# A nanobody against zebrafish wdr83, change by change

An aspartate in a loop of the target, zebrafish WD repeat domain-containing protein 83 (wdr83), gathered hydrogen bonds from the starting nanobody's CDR2, one of its three binding loops. Nothing was measured in a laboratory: all structures and effects here were computed predictions.

Target sequence: MAFPQPRPQAPQLPQHLWRTVDCQQGAVRAVRFNADGNYLLTCGSDKSLKLWSVSRGTLLKTYSGHGYEVLDADGSYDNSQLCSCSSDKTVILWDVASGQVTRKLRGHAGKVNCVQFNEEATVMLSGSIDGTVRCWDTRSRRMEPIQILDESQDGISSLKVSEHELLTGSVDGRVRRYDLRMGQLQVDYIGSPITCVCFSRDGQCTLSSSLDSTVRLLDKSTGEMLGEYSGHVNKGYKLDCCLTDKDTHVLSCSEDGHVYYWDLVEGSLTLKLPVGKAVVQSLSFHPTEPRLLTSMEGRVQVWGAEPEDAAENES

Starting nanobody: QVQLVETGGGLVQPGGSLRLSCTASGFTFRSYWMSWVRQAPGKGLEWLSGISTGETVTYYADSVKGRFTISRDNAKNTLYLQMNSLQPDDTAVYFCARLLETWYQPYGSFDYWGQGTQVTVSS

This is the structural model for those sequences.
């Protein structure tokens, strides 16, 4: 016998606490990995945006310029720029290294709930309680949006960009997918206010969370519901959902202080991760590794798939 | 500078109707979920109804569901409560209120209140 058979390998899920960060930003409304997963962003109710090293858990820079709470943020692929959005109705483009405001963009008629760069960081997309999505050119000094999307009948809660597609979630209970090259729009009716949307890693499915305490997986091309995940509590907060780095599990924040994990295919609950005794408002999954960020009140925690190994023994 | 001014209260007979209005100023009205609450004599505050910024989501307390209708006109910065089939137990001071800190929490904490308008239901 030349070789033993390899053992089956279980999916690796981030369930071991590596780090706790007390952000000192009031409530942390959103936590986000940057594009390469080495840094994290925290959006504070104290009006600040902060950048941290994930591996060291140390503050790298504070970005001040918003007039009210920071609600969401994103980093450009090359780590040179940040964008953020706020209850002050603005979107800010920041230079990462200097901490300077490159541009403060006005035009939304209400608080701005979500913001993201496109993949090339040539455009920022923002979604507001005013029911519009606005597209901003990052390379131009013009202060006007290059496009306004006003199909939604109520506020925009979440948006995500993948290649040429824009996915949005609305309080009107609809998930909308725009093909920005072809000018096409597909609408999936969920029936309850949407709190978060995202694409699967393979780009074939969409995931949405809503205030009926249900996360749904839909086939992108047909709109067919492929999975339905429940048992968590999402009744009054804008909570995040996501898929794992390899599309094996669905995650959701919950108002009961846990992060829920469901097997994508079977739909069964795999793990109920205790984060604390308050609302877990935001989460972010690492782009390529089984690592999770959670926010609960003013604290951010970093979770890994195994106990912190050789790094735990370093001084 | 935040102001909420309720109008439209008065005396009405049982089974009658009233429409309350609340005019908002000093903040971006369309960015906030809004609610109606009331306080009957000698009792605490009772939440009645809430409405989303785009009006596509409304909530009602069981005590008023089917009889009261919340609406808003964002162009006029005005919140409304249509009250039908009024009963003596609906006698109260009615307040419009702005929700604090909640994106989707129509029954949450409130940070600003109007002065109230009196509704009296008696024969």
């Amino acid at each position: 016998m030349a070789f033993p058979q390899p053992r089956p390998q279980a999916p690796q899920l981030p369930q071991h606490l590596w780090r706790t960060v007390d952000c000192q930003q009031g409530a942390v409304r959103a936590v986000r990995f940057n594009a390469d997963g080495n840094y994290l962003l925290t959006c504070g109710s104290d009006k600040s945006l902060k950048l941290w090293s994930v591996s060291r858990g140390t503050l790298l820079k504070t970005y001040s310029g918003h007039g009210y709470e920071v609600l969401d943020a994103d980093g450009s692929y090359d780590n040179s720029q940040l964008c953020s959005c706020s209850s002050d109705k603005t979107v800010i483009l920041w230079d990462v290294a200097s901490g300077q405001v490159t541009r403060k963009l006005r035009g939304h008629a209400g608080k701005v709930n979500c913001v993201q760069f496109n993949e090339e960081a040539t455009v920022m997309l923002s979604g507001s309680i005013d029911g519009t999505v606005r597209c901003w050119d990052t390379r131009s000094r013009r202060m006007e949006p290059i496009q306004i999307l006003d199909e939604s009948q109520d506020g925009i809660s979440s948006l995500k960009v993948s290649e040429h597609e824009l996915l949005t979630g609305s309080v009107d209970g609809r998930v909308r997918r725009y093909d920005l090259r072809m000018g096409q729009l597909q609408v999936d009716y969920i029936g309850s206010p949407i709190t978060c949307v995202c694409f699967s890693r393979d780009g074939q499915c969409t995931l949405s969370s809503s205030l009926d305490s249900t996360v749904r997986l839909l086939d992108k091309s047909t709109g067919e519901m492929l999975g339905e995940y429940s048992g968590h509590v999402n009744k009054g907060y804008k909570l995040d959902c996501c898929l794992t780095d390899k599309d094996t599990h669905v995650l959701s924040c919950s108002e009961d202080g846990h992060v829920y994990y469901w097997d994508l295919v079977e739909g069964s609950l795999t793990l109920k991760l205790p984060v604390g005794k308050a609302v877990v408002q935001s989460l972010s999954f690492h782009p390529t590794e089984p690592r999770l960020l959670t926010s609960m009140e003013g604290r951010v925690q970093v979770w890994g798939a195994e106990p912190e190994d050789a790094a735990e023994n370093e001084s | 500078q935040v102001q909420l001014v309720e109008t439209g209260g008065g005396l009405v007979q049982p089974g009658g109707s009233l429409r309350l209005s609340c005019t908002a100023s000093g903040f971006t009205f369309r960015s906030y979920w809004m609610s109606w609450v009331r306080q009957a004599p000698g009792k605490g505050l009772e939440w009645l109804s809430g409405i989303s910024t785009g009006e596509t989501v409304t909530y009602y307390a069981d005590s008023v569901k089917g009889r009261f209708t919340i609406s808003r006109d964002n162009a006029k910065n005005t919140l409304y409560l249509q009250m039908n089939s009024l009963q003596p137990d609906d006698t109260a001071v009615y307040f419009c209120a702005r929700l604090l800190e909640t994106w989707y929490q129509p029954y949450g904490s409130f940070d600003y209140w109007g002065q109230g308008t009196q509704v009296t239901v008696s024969s």

That aspartate was target D154, with numbering running sequentially along each chain and following no antibody scheme. Each trial changed binder residues in the template, meaning the best design so far, and was compared with it.

## The binding loops and the surface around target V171

Trial 1 made L100P in CDR3, where leucine had no consistent target contact. With L100P introduced, predicted affinity rose slightly, and the variant became the template. Proline found no steady partner either, but binder E101 gained hydrogen bonds to target S87 and K111 while binder W103 lost packing, suggesting an effect on loop shape.

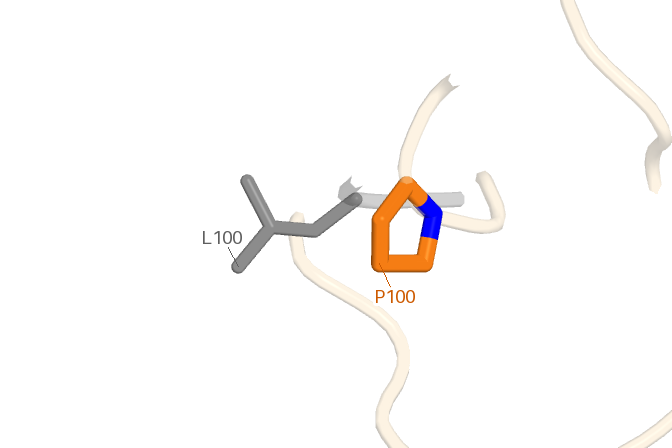
L100P, with the old side chain gray and the new orange; target residues, blue in other close-ups, were too distant to draw. In every panel, a dashed line is a polar contact in that particular model; the discussion ignores those that don't recur across predictions.

Trial 2, T53N, replaced a CDR2 threonine that lay against target I129 and hydrogen-bonded to target D154. The modelled interaction suffered. Asparagine still touched I129 and bonded to its backbone, but the bond to D154 was gone, which may have been the cost.

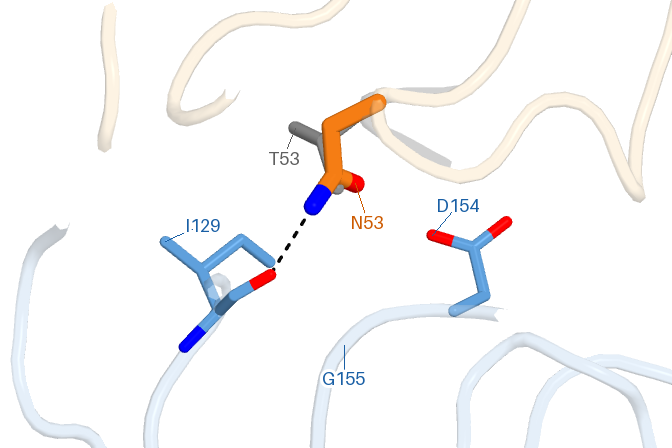
T53N beside target I129, D154 and G155.

Trial 3, V57W, enlarged a CDR2 valine resting on target P193. The prediction placed it about level with the template, so valine stayed. Tryptophan covered target G191, S192 and P193 and hydrogen-bonded to the backbone of target V171, yet the broader contact brought no clear advantage.

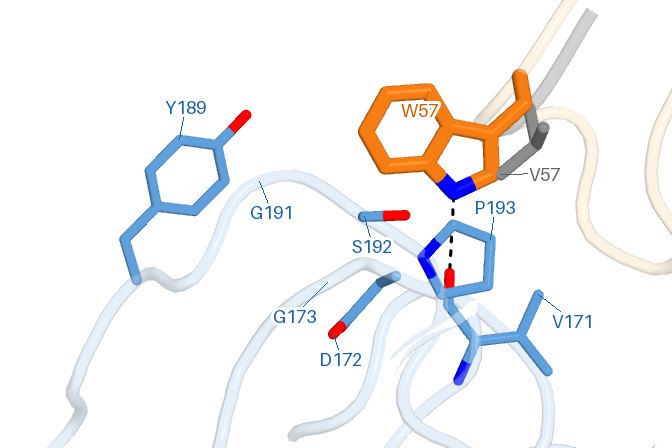
V57W near target V171, G191, S192 and P193.

Trial 4, W33R, put a positive charge in place of a CDR1 tryptophan that only grazed target V171. Predicted affinity decreased sharply relative to the template, and no reliable pose emerged. So light a contact did not explain the loss; the ring may have supported the binder's own loops.

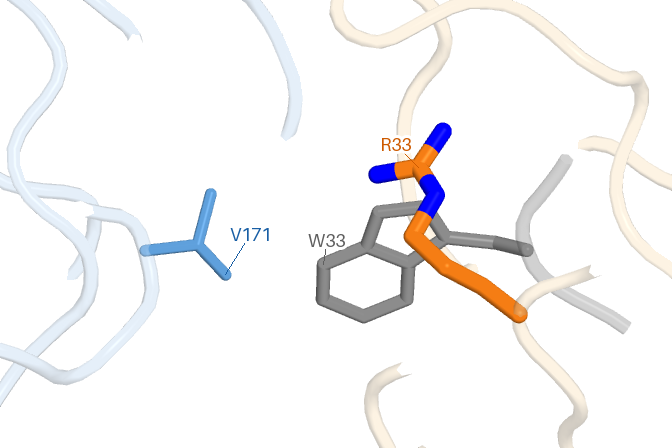
W33R with target V171.

Trial 5, V57Y, returned to the valine on target P193. With tyrosine present, the binder's hold was expected to tighten, and the change was kept. Tyrosine still met P193, while binder W103 gained packing against target S157, T195 and K238. Since tryptophan at 57 had not helped, the benefit may have come from how the binder settled more than from bulk.

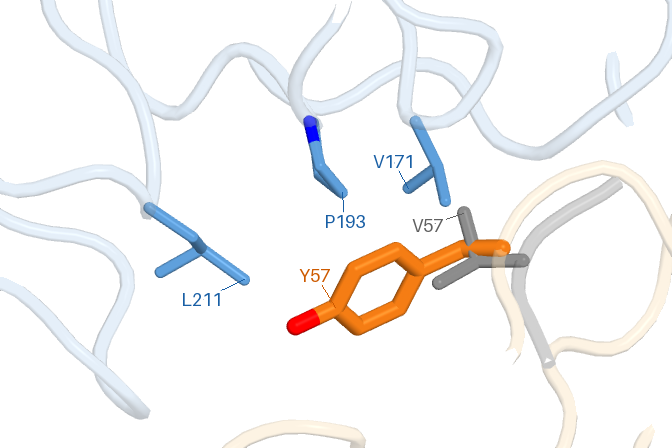
V57Y near target V171, P193 and L211.

## The CDR3 aromatics and the CDR2 turn

Trial 6, Y104M, replaced a CDR3 tyrosine that brushed target G236 and Y237. With methionine introduced, computed affinity held roughly steady, and the template stood. Methionine lay against target L211, K235 and G236, so a flexible hydrophobic chain could apparently stand in for the ring.

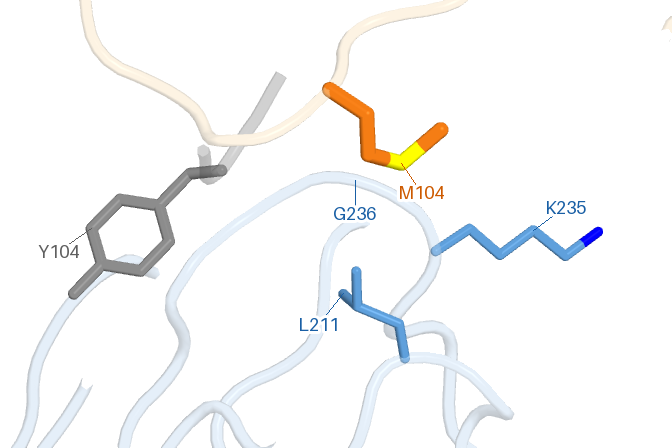
Y104M near target L211, K235 and G236, with the old binder laid onto the new pose.

Trial 7 combined G54S and E55R in CDR2. The glycine backbone had hydrogen-bonded to target D154, which the glutamate only skimmed. The predicted interaction suffered badly, leaving no trustworthy pose. Glycine allows backbone angles that other residues resist, so the turn may have been strained, but the two changes could not be separated.

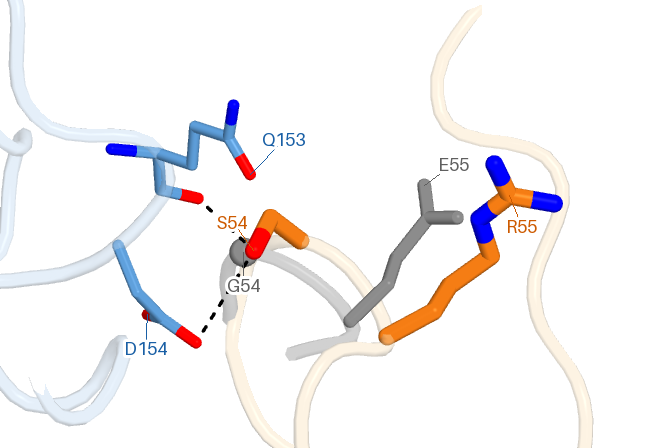
G54S and E55R with target Q153 and D154.

Trial 8 paired T53H with G54S, altering two residues bonded to target D154, of which the threonine also touched target I129. The prediction placed the pair far below the template, without a dependable pose. Crowding around the aspartate was plausible, though neither change could be blamed alone.

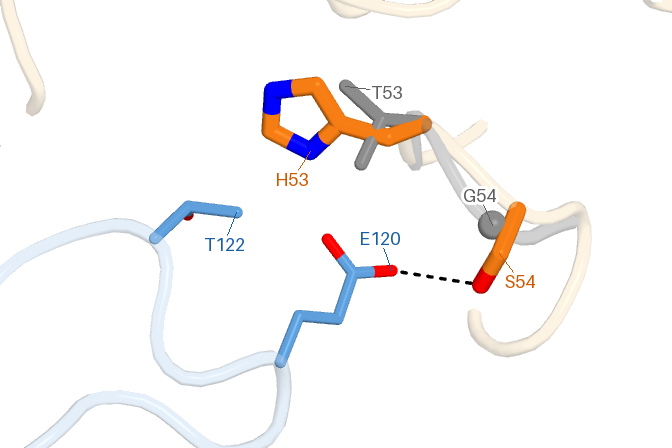
T53H and G54S with target E120 and T122, the old binder laid onto the new pose.

Trial 9 joined T53S, at that same threonine, with Y104H, at the tyrosine brushing target G236 and Y237. Predicted affinity increased over the template, and both changes were carried forward. Serine preserved the contacts with target I129 and D154, while histidine settled against Y237. Either a smaller residue in the turn or a better-seated ring could have helped.

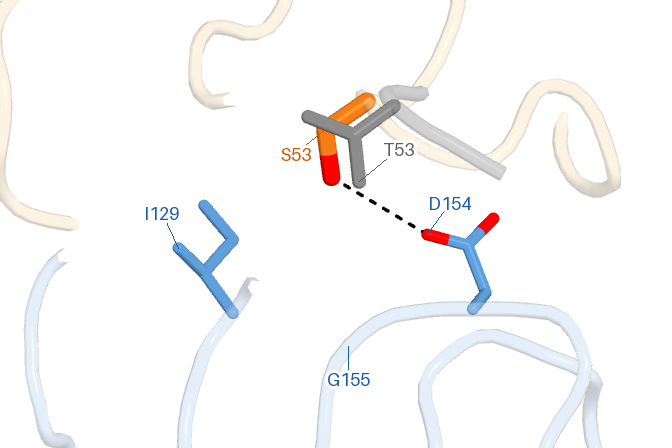
T53S beside target I129, D154 and G155.

Trial 10, H104G, removed the ring now lying on target Y237. With glycine there, the hold was expected to loosen greatly, and the binder could not be placed with confidence. Tyrosine, methionine and histidine had all been accommodated, suggesting that this position needed a side chain for packing or a less flexible backbone.

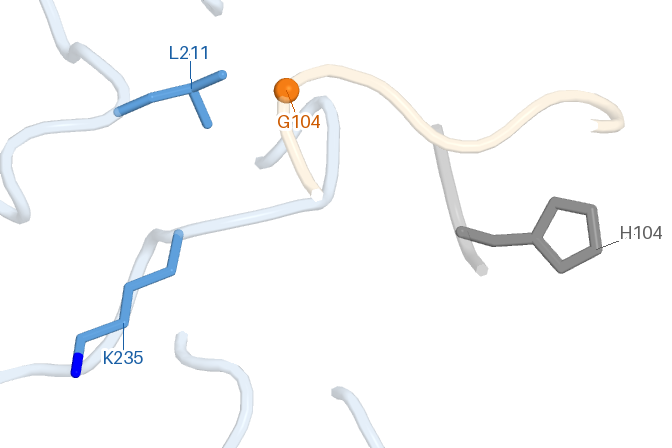
H104G near target L211 and K235, with the old binder laid onto the new pose.

Trial 11, W103H, shrank a CDR3 tryptophan that touched target S157, V171, T195, Y237 and K238. With W103H introduced, predicted affinity fell. Histidine only grazed target K111 and Y237. Binder H104 and Q105 gained hydrogen bonds, but these apparently could not replace the broad packing of the larger ring.

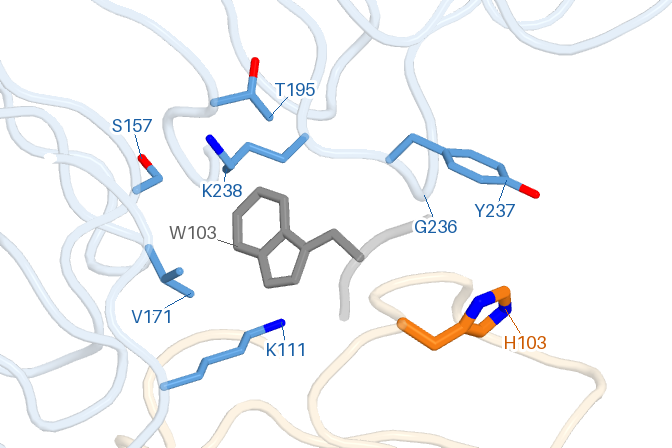
W103H among target K111, S157, V171, T195, Y237 and K238.

## Around target D154 and I129

Trial 12, E55A, trimmed a glutamate whose backbone now hydrogen-bonded to target D154. The modelled interaction was essentially unaffected, and the change was not kept. Alanine made the same backbone bond, suggesting that the acidic side chain mattered little.

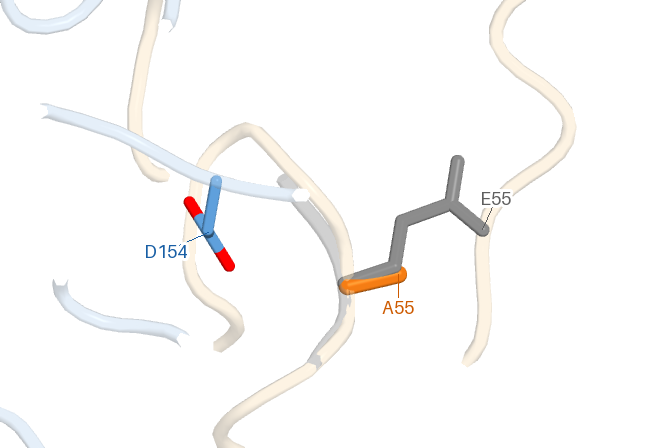
E55A beside target D154.

Trial 13, E55G, removed the side chain altogether from that same partner of target D154. The prediction placed it above the template, which it replaced. The backbone bond persisted, and no new contact explained the gain. Alanine had removed the charge without benefit, so glycine's backbone freedom was the likelier cause.

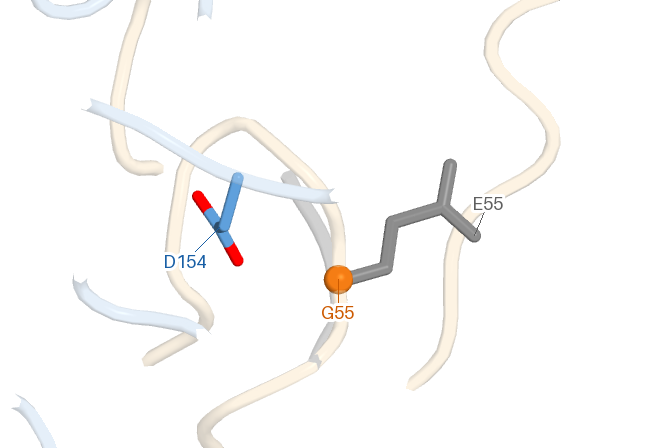
E55G beside target D154.

Trial 14, S53L, replaced a serine that touched target I129 and hydrogen-bonded to both its backbone and target D154. Computed affinity decreased greatly against the template. Leucine still touched I129 but made neither bond. Together with the asparagine result, this suggested a spot suited to a small hydroxyl side chain that could donate a hydrogen bond to the aspartate.

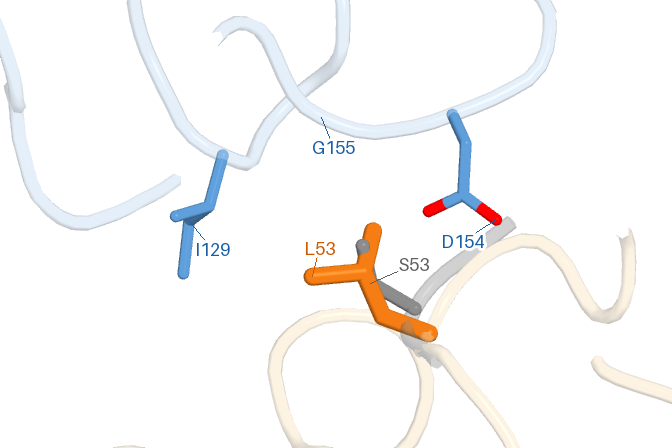
S53L beside target I129, D154 and G155.

## From target A109 and K111 across to D154

Trial 15, S31T, added a methyl group to a CDR1 serine hydrogen-bonded to the backbone of target A109. With threonine present, the hold was expected to tighten, and the change entered the template. Threonine traded that bond for packing against target A109, G110 and D130, probably filling the space better. Binder P100 also gained a backbone bond to target K111, and binder P106 met target Y237.

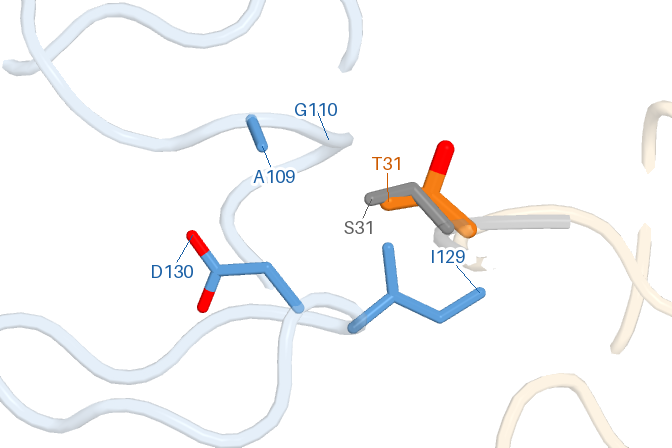
S31T near target A109, G110, I129 and D130.

Trial 16, P100W, replaced the proline whose backbone bonded to target K111. With P100W introduced, predicted affinity stayed about the same, so proline remained. Tryptophan leaned on target Y68 instead, and new contacts here and elsewhere in CDR3 may have offset the lost bond.

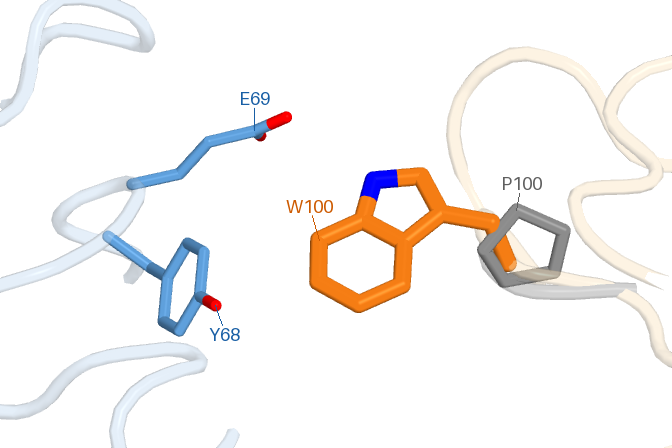
P100W near target Y68 and E69.

Trial 17, E101R, reversed the charge of a CDR3 glutamate lying close to the similarly charged target E69. The modelled interaction suffered severely, and no credible pose remained. Simple charge pairing did not explain this. Arginine may have been too long, or been repelled by target R29 and K111, both of which the glutamate had touched in other variants.

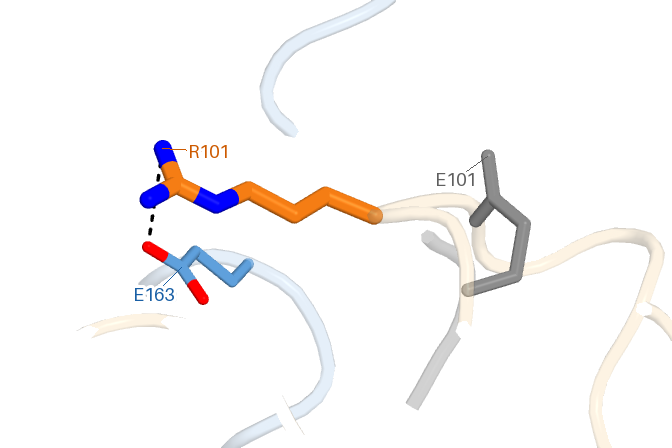
E101R with target E163, the old binder laid onto the new pose.

Trial 18 tested G54S alone, at the glycine whose backbone bonded to target D154. The prediction placed it below the template. Serine kept that bond and pressed against D154, but binder G55 lost its own bond to the aspartate. Even a small side chain seemed to disturb the turn.

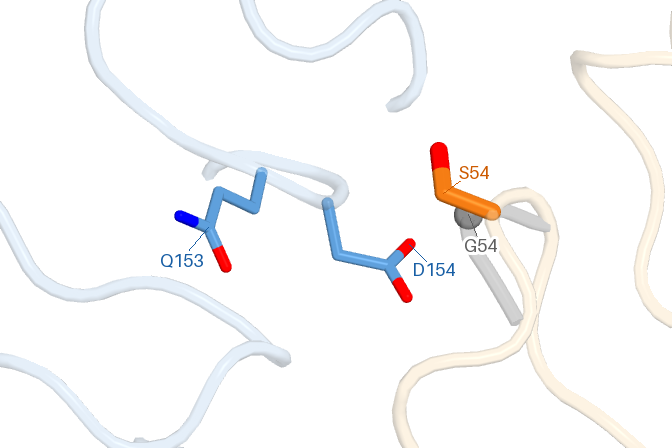
G54S beside target Q153 and D154.

## The whole interface

The best design of the series was the variant from trial 15, carrying S31T, T53S, E55G, V57Y, L100P and Y104H. Its predicted binding ranked far above that of the start, and its interface was modelled with confidence.

Final nanobody: QVQLVETGGGLVQPGGSLRLSCTASGFTFRTYWMSWVRQAPGKGLEWLSGISSGGTYTYYADSVKGRFTISRDNAKNTLYLQMNSLQPDDTAVYFCARLPETWHQPYGSFDYWGQGTQVTVSS

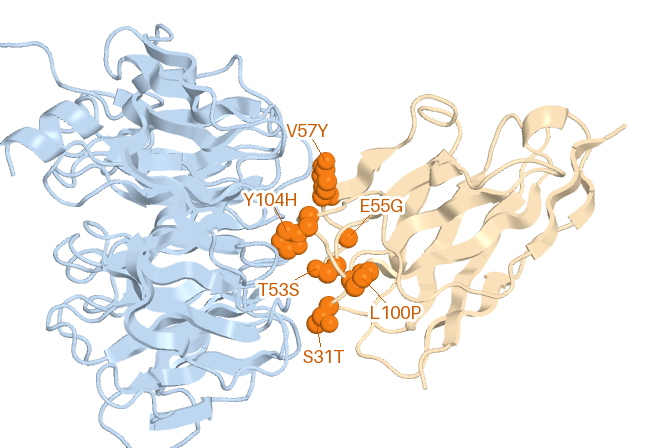
The final complex, with the target pale blue, the binder pale orange and side chains that differ from the start as orange spheres.

The predictions favored a compact CDR2 turn, binder residues 52 to 56, hydrogen-bonded around target D154, with a small hydroxyl side chain at 53 and glycines at 54 and 55. Beside it they favored aromatic packing: binder W33 on target V171, binder Y57 on target P193 and L211, and binder W103 across target V171, T195, L211, Y237 and K238. Threonine suited binder position 31, and proline had a slight edge over leucine at 100. Binder position 104 accepted several substantial side chains, with histidine meeting target R29 in the final model.

The predictions argued against asparagine or leucine at binder position 53, serine at 54, a smaller ring at 103, glycine at 104, and arginine at 33 or 101, even where a nearby target acid seemed to invite a positive charge.